The binder covers a face of an Actinomycetota plasmid stabilization protein where helices lie alongside a strand. The helices present a tyrosine, alanines and threonines among arginines and glutamates, while the strand offers mostly hydrophobic side chains and backbone groups able to form hydrogen bonds.

Target sequence: MSEPGEGYRLVMARSAARALATVPEKVATAVYEFVTGPLPENPRRVGKPLDPPLAPACSARRGTYRVLYLINDANRTVEVTAISHRADAYRSSS

Starting nanobody: EVQVVESGGGLVQPGGSLRLSCAASGFTYDADSVVIAWYRQAPGNQHERVAIILAKGATSYPDSVKGRFTISRDNAKNTGYLQMNSLKSEDTAVYYCARQVLGGENGRLKTYWGQGTQVTVSS

The two are predicted to dock like this:
Amino acid sequence: MSEPGEGYRLVMARSAARALATVPEKVATAVYEFVTGPLPENPRRVGKPLDPPLAPACSARRGTYRVLYLINDANRTVEVTAISHRADAYRSSS
Amino acid sequence: EVQVVESGGGLVQPGGSLRLSCAASGFTYDADSVVIAWYRQAPGNQHERVAIILAKGATSYPDSVKGRFTISRDNAKNTGYLQMNSLKSEDTAVYYCARQVLGGENGRLKTYWGQGTQVTVSS
């Protein structure tokens, strides 16, 4: 059964999936619920585009963590590329 | 072939308890990449997620079942469980187990569903 109302299909970089296993448990559940619900539903509402050199990536803050993602309108996908604590959100995205 | 099979459903009186099981076979992904979730669907309603458990044991529940339902997992047996206590007539539904692989083939979220098991709470 797929969830109704999804605007985009979720794609997770393997590194982002692994990062989910390394964050604190409360953060892990919050991030999981975000990336499987609100993010693919409306990725432009829930975050903002980043400036170069990280453009065209977007960032969404959920509490003490940030989710970096790429929107592909042609394929209707949103790819989560990094998950990190807010203080270090931009260090390991490359 | 991956198979996900639920069991443990049935008829129970209000206030009663049931324990659902979710066994998987043919599953080649590491337990560390798998989320186990339980969903339910009553006639005429959309499905509702009632529990999740992440690979390292973090759990989440909606308010409608929090405090009454407990999800757990036994990774050695490739099995998830949903303990349902203090059941109410509102809990009557078909319950589905889902196993979700994060960062799988081509990065896509891959979900494997069971066939569902009926839970009926009736006086």

Numbering runs sequentially along each chain, without an antibody scheme. All structures and effects on binding are computed rather than measured. Each variant is compared with its parent, the best design so far.

We begin in CDR2, the binder's second recognition loop. The p.Ile52Arg variant's predicted grip on the target is looser than before. Ile52 rests against target Tyr32, whereas the arginine variant cannot be placed reliably. A charged side chain may suit this aromatic surface poorly, but there are no dependable contacts to check. The parent stays.

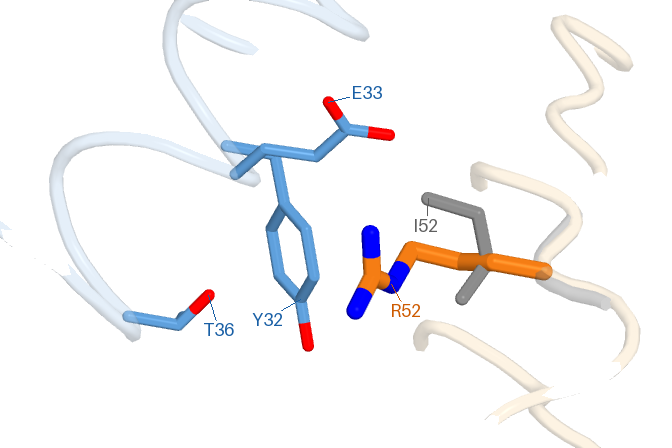
The p.Ile52Arg site, with the old side chain gray, the new one orange, and target Tyr32, Glu33 and Thr36 blue. The close-ups each come from a single predicted structure, whose polar contacts are dashed; a bond that most other predictions lack is treated as absent in the text.

Engineered into the parent, p.Ile52Phe greatly tightens predicted binding. Isoleucine reaches only target Tyr32, while phenylalanine also lies against Thr29 and Glu33. The flat ring probably covers this helical surface better, outweighing a lost contact between binder Trp113 and target Met1. This variant becomes the parent.

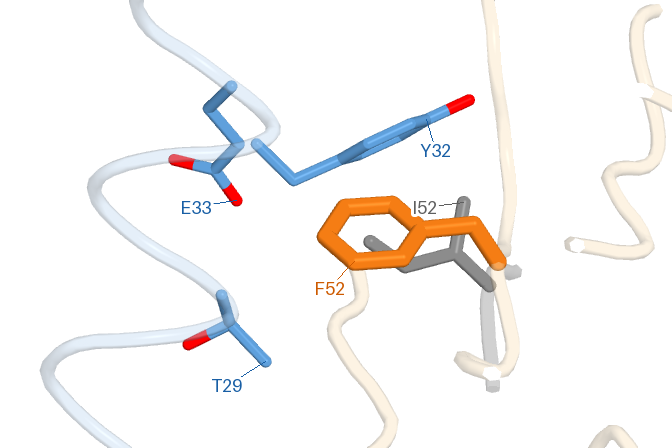
The p.Ile52Phe site with target Thr29, Tyr32 and Glu33.

When p.Phe52Ile and the CDR3 mutation p.Arg108Tyr are applied together, binding is expected to weaken. Tyr108 removes a positive charge near target Arg9 and lies against Arg9 and Val11. However, position 52 again touches only target Tyr32, and binder Leu109 leaves target Leu10. The previous variant points to the missing phenylalanine as the likely cost. Neither mutation is kept.

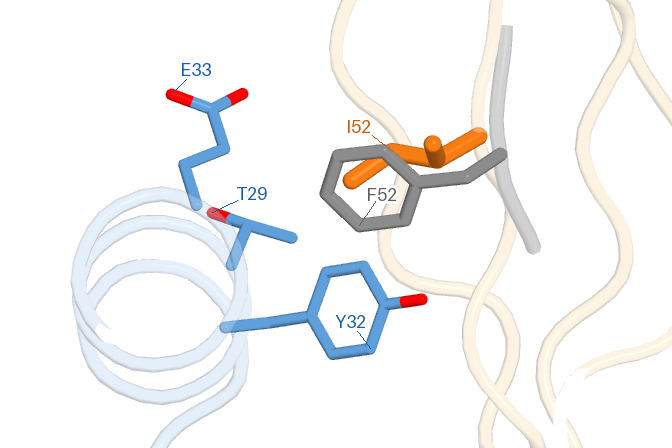
The p.Phe52Ile site with target Thr29, Tyr32 and Glu33.

As modelled, the p.Ser60Lys variant seems to bind about as strongly as the parent. In CDR2, Ser60 touches target Thr29 and hydrogen-bonds to Glu33; lysine touches both and forms a salt bridge with Glu33. Binder Leu109 also gains a backbone hydrogen bond to target Leu10. Charges must shed water to pair, which may cancel the benefit. Serine stays.

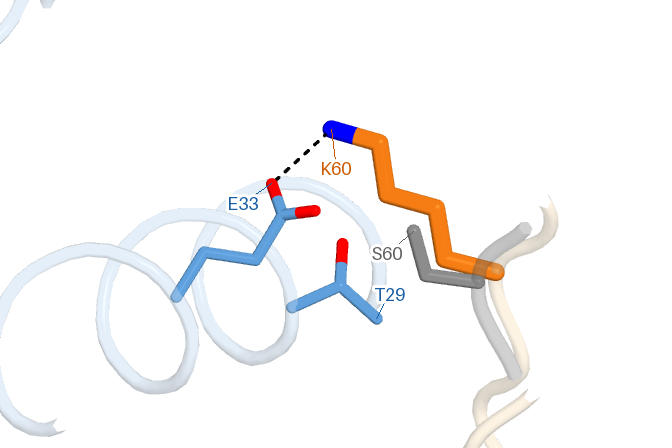
The p.Ser60Lys site with target Thr29 and Glu33.

With p.Ser33Tyr in CDR1 and p.Arg108Glu in CDR3, the predicted grip is tighter than before. Ser33 has no lasting partner, but Tyr33 lies across target Arg14, Ala17 and Arg18 and hydrogen-bonds to Arg18. Glu108 makes no stable contact here, though it removes the like charge near target Arg9, and binder Leu109 now reaches target Val11 and Met12. Added packing and reduced repulsion could both help, and we cannot separate them. Both mutations are carried forward.

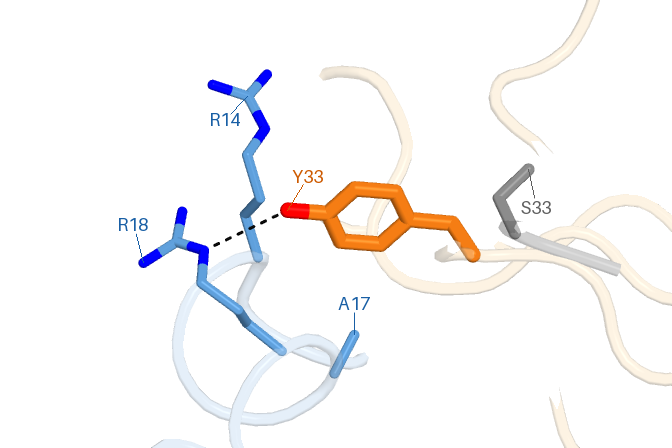
The p.Ser33Tyr site with target Arg14, Ala17 and Arg18.

Introduced into this parent, p.Gly103Lys loosens predicted binding. The CDR3 glycine only grazes target Met12, Ala13, Arg14 and Ala17. Lysine presses against Arg14 and Ala17, bringing positive charges together. Meanwhile binder Tyr33 loses its packing against target Arg14 and Arg18, and binder Leu109 leaves target Val11. Repulsion and disturbed neighbours are plausible causes, and glycine stays.

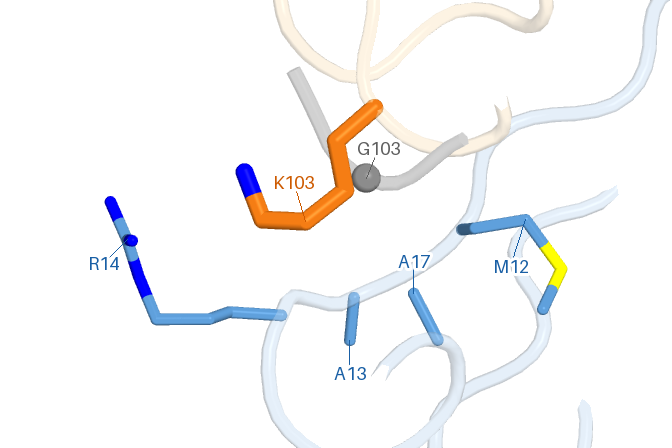
The p.Gly103Lys site with target Met12, Ala13, Arg14 and Ala17.

When p.Gln100Trp is applied in CDR3, binding is expected to weaken sharply. Gln100 hydrogen-bonds to target Tyr32. Tryptophan trades that bond for packing against Tyr32 and Thr36, and binder Leu109 loses target Val11 and Met12. Bulk appears to be a poor substitute for a well-placed polar group, and the mutation is dropped.

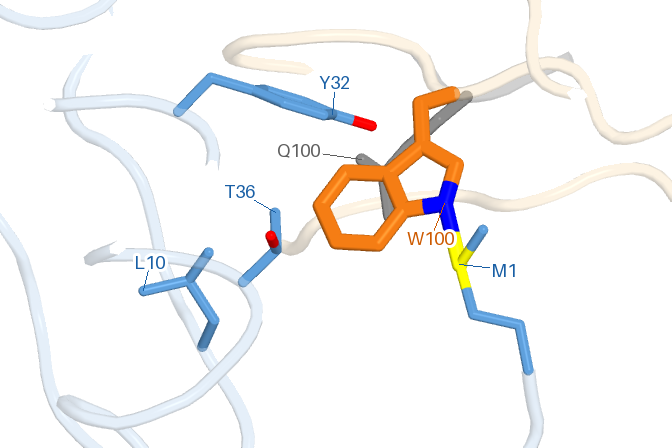
The p.Gln100Trp site with target Met1, Leu10, Tyr32 and Thr36.

The variant combining p.Lys56Met in CDR2 with p.Leu109Trp in CDR3 seems, by prediction, to bind about as strongly as the parent. Lys56 rests on target Ala21, which methionine merely brushes. Trp109 keeps target Leu10 and Met12, gives up Val11, and adds the target's Tyr32, Val35 and Thr36. Gains and losses may cancel, or both mutations may be neutral. Neither is kept.

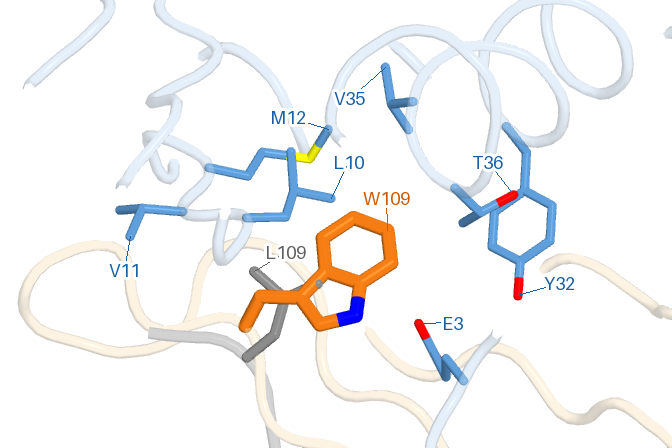
The p.Leu109Trp site with target residues including Leu10, Met12, Tyr32, Val35 and Thr36.

With p.Gln100Tyr and p.Gly107Phe, both in CDR3, the predicted grip is far looser than before. Tyr100 touches target Thr36 but lacks the hydrogen bond to Tyr32. Phe107 keeps glycine's backbone hydrogen bond with target Met12 and settles on Arg14 and Ala17. The whole binder shifts, and its Tyr33 loses packing against target Arg14, Ala17 and Arg18, perhaps through competition between the rings. New contacts, including a salt bridge from binder Arg49 to target Glu33, apparently do not compensate. The pair is discarded.

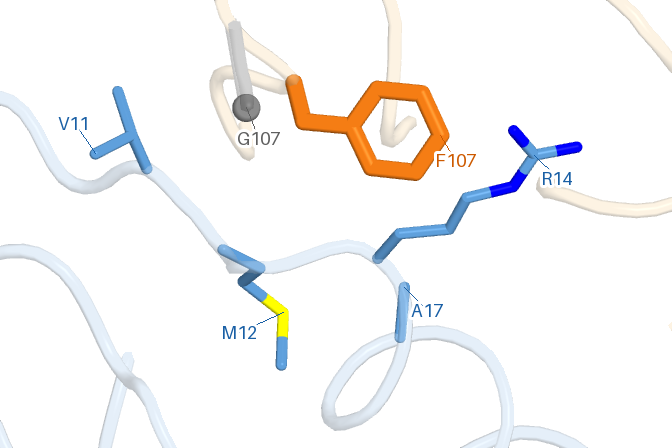
The p.Gly107Phe site with target Val11, Met12, Arg14 and Ala17.

Built into the parent's CDR3, p.Leu102Phe loosens predicted binding. Leucine touches target Met12, and phenylalanine adds Tyr32 and Thr36. Binder Leu109 gains a backbone hydrogen bond to target Leu10 but loses Val11 and Met12. The ring may crowd the loop, although the contacts do not settle this. Leucine stays.

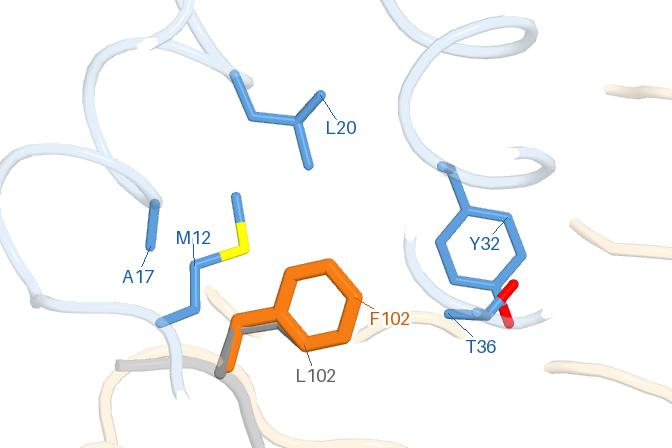
The p.Leu102Phe site with target residues including Met12, Tyr32 and Thr36.

When p.Gln100Tyr is applied alone, binding is expected to weaken. The hydrogen bond to target Tyr32 gives way to a glancing contact, and binder Leu109 again loses target Val11 and Met12. Both aromatics tried here thus sacrifice the same bond. The penalty is smaller than for the earlier pair, suggesting that Phe107 adds harm in that combination. Glutamine stays.

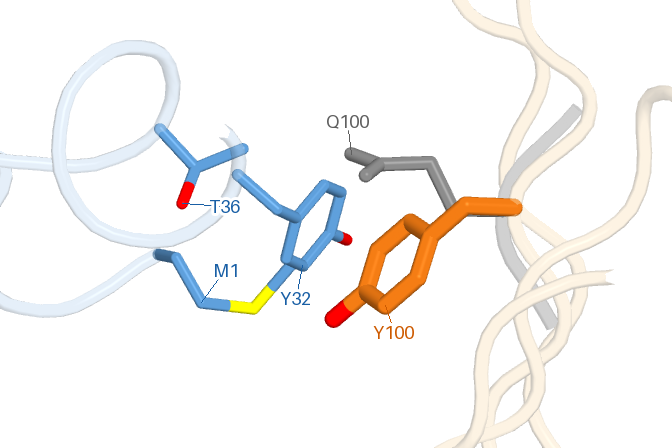
The p.Gln100Tyr site with target Met1, Tyr32 and Thr36.

As modelled, the p.Phe52Trp variant seems to bind far less strongly than the parent. Tryptophan touches the same target residues, Thr29, Tyr32 and Glu33, but binder Leu54 and Ser60 both lose contact with Thr29. The larger ring probably props its CDR2 neighbours away from the helix. Phenylalanine stays.

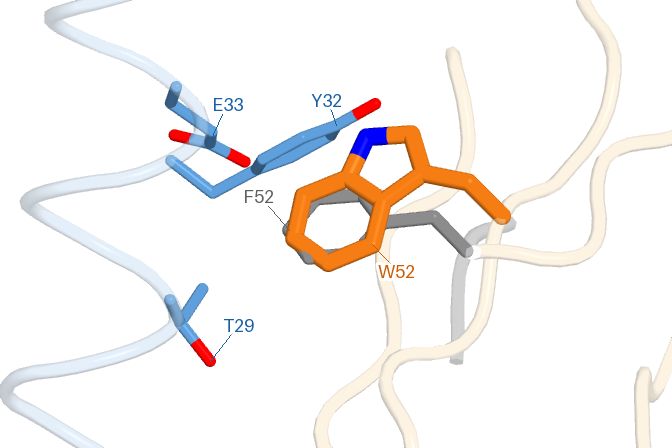
The p.Phe52Trp site with target Thr29, Tyr32 and Glu33.

The p.Thr59Val variant's predicted grip is no tighter or looser than before. Either residue at this CDR2 position only skims target Thr29, so exchanging a hydroxyl for a methyl group presumably changes little at the interface. The parent is retained.

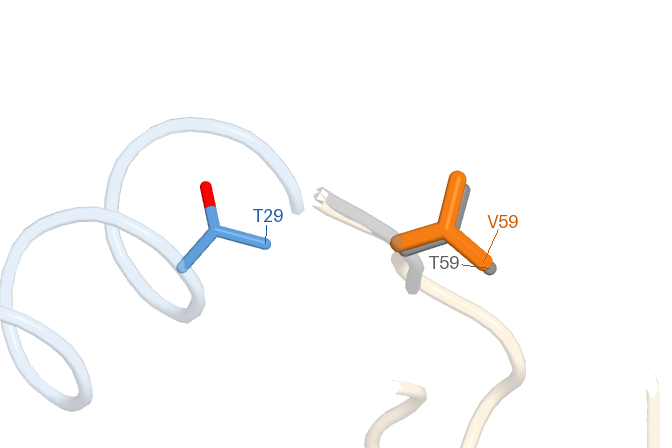
The p.Thr59Val site with target Thr29.

Engineered into the parent, p.Gly103Tyr preserves predicted binding. Tyrosine turns glancing contacts with target Ala13 and Arg14 into packing. Binder Leu102 gains target Tyr32, and binder Glu108 gains target Arg9, while binder Leu109 exchanges packing on target Val11 and Met12 for a backbone hydrogen bond to Leu10. Since a large neutral residue is tolerated, lysine's earlier penalty probably reflects charge more than size. Glycine stays.

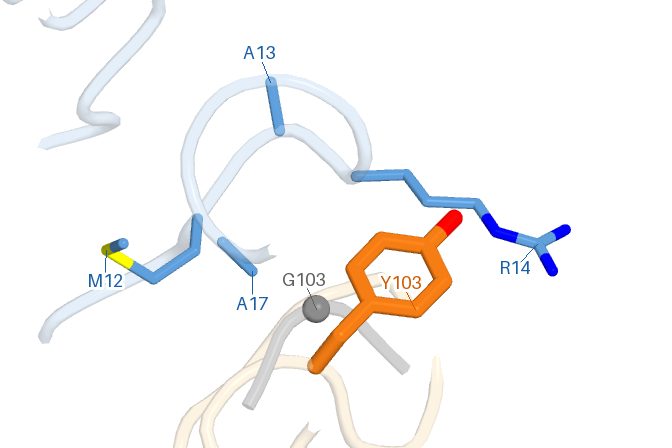
The p.Gly103Tyr site with target Met12, Ala13, Arg14 and Ala17.

When p.Lys110Pro is applied in CDR3, binding is expected to strengthen. Neither residue touches the target consistently, so direct contacts do not explain the gain. Proline restricts the backbone and might hold neighbouring Leu109 in a useful position. This variant becomes the parent.

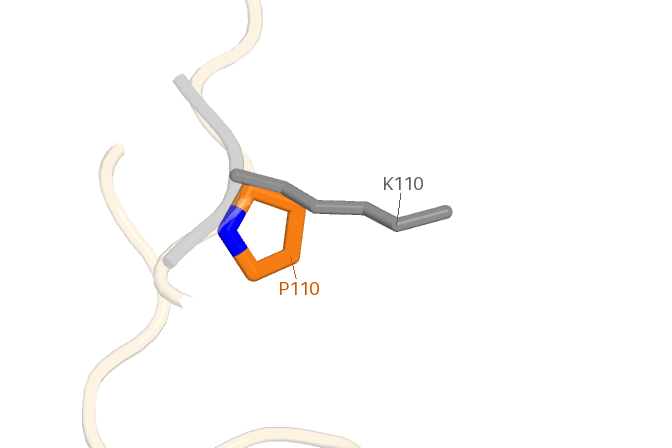
The p.Lys110Pro site, with no target residue near enough to draw.

The p.Tyr33Phe variant is predicted to bind about as strongly as the parent. Phenylalanine keeps the CDR1 packing against target Arg14, Ala17 and Arg18 but loses the hydrogen bond to Arg18. The ring therefore seems to matter more than its hydroxyl. Tyrosine stays.

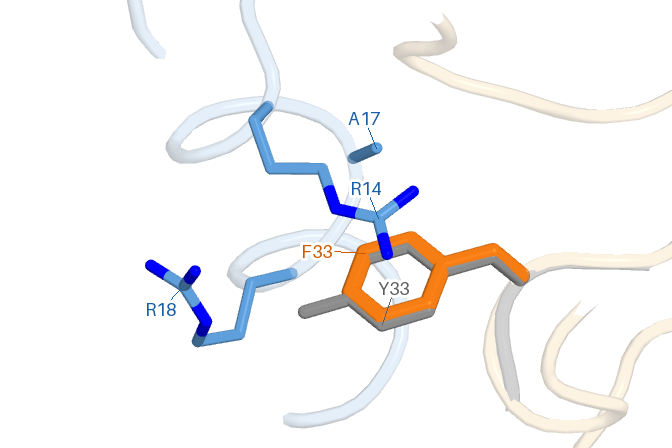
The p.Tyr33Phe site with target Arg14, Ala17 and Arg18.

The best design overall carries p.Ser33Tyr, p.Ile52Phe, p.Arg108Glu and p.Lys110Pro. It is predicted to bind far better than the starting nanobody, with a confidently modelled interface.

Final sequence: EVQVVESGGGLVQPGGSLRLSCAASGFTYDADYVVIAWYRQAPGNQHERVAFILAKGATSYPDSVKGRFTISRDNAKNTGYLQMNSLKSEDTAVYYCARQVLGGENGELPTYWGQGTQVTVSS

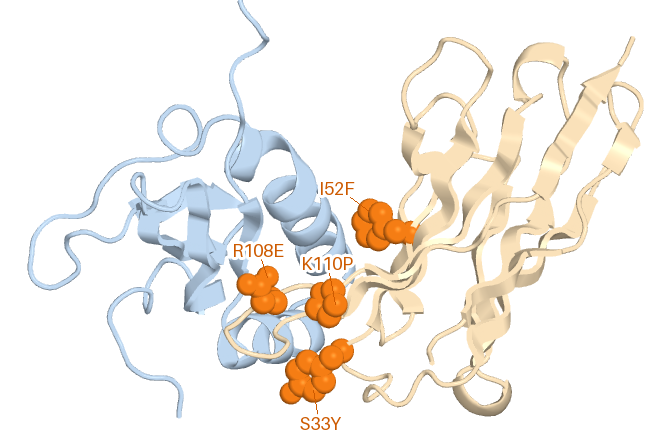
The final complex, with the target pale blue, the binder pale orange, and side chains that differ from the start as orange spheres.

What does this target want from a binder? Against target Thr29, Tyr32 and Glu33, the predictions favor phenylalanine at binder position 52, flanked by Leu54 and Ser60, with binder Gln100 supplying a hydrogen bond to Tyr32. They favor an aromatic ring at binder position 33, lying over target Arg14, Ala17 and Arg18, in combination with binder Glu108, which forms a salt bridge with target Arg9 in the final model. Along the strand, the favored design keeps binder Gly107 bonded to the backbone of target Met12 and a hydrophobic side chain at position 109, followed by proline.

The predictions disfavor arginine or tryptophan at binder position 52, aromatics in place of Gln100 or Leu102, and a positive charge at position 103 beside target Arg14. A larger side chain often gains contacts while its neighbours lose theirs, so judge each mutation across the whole interface.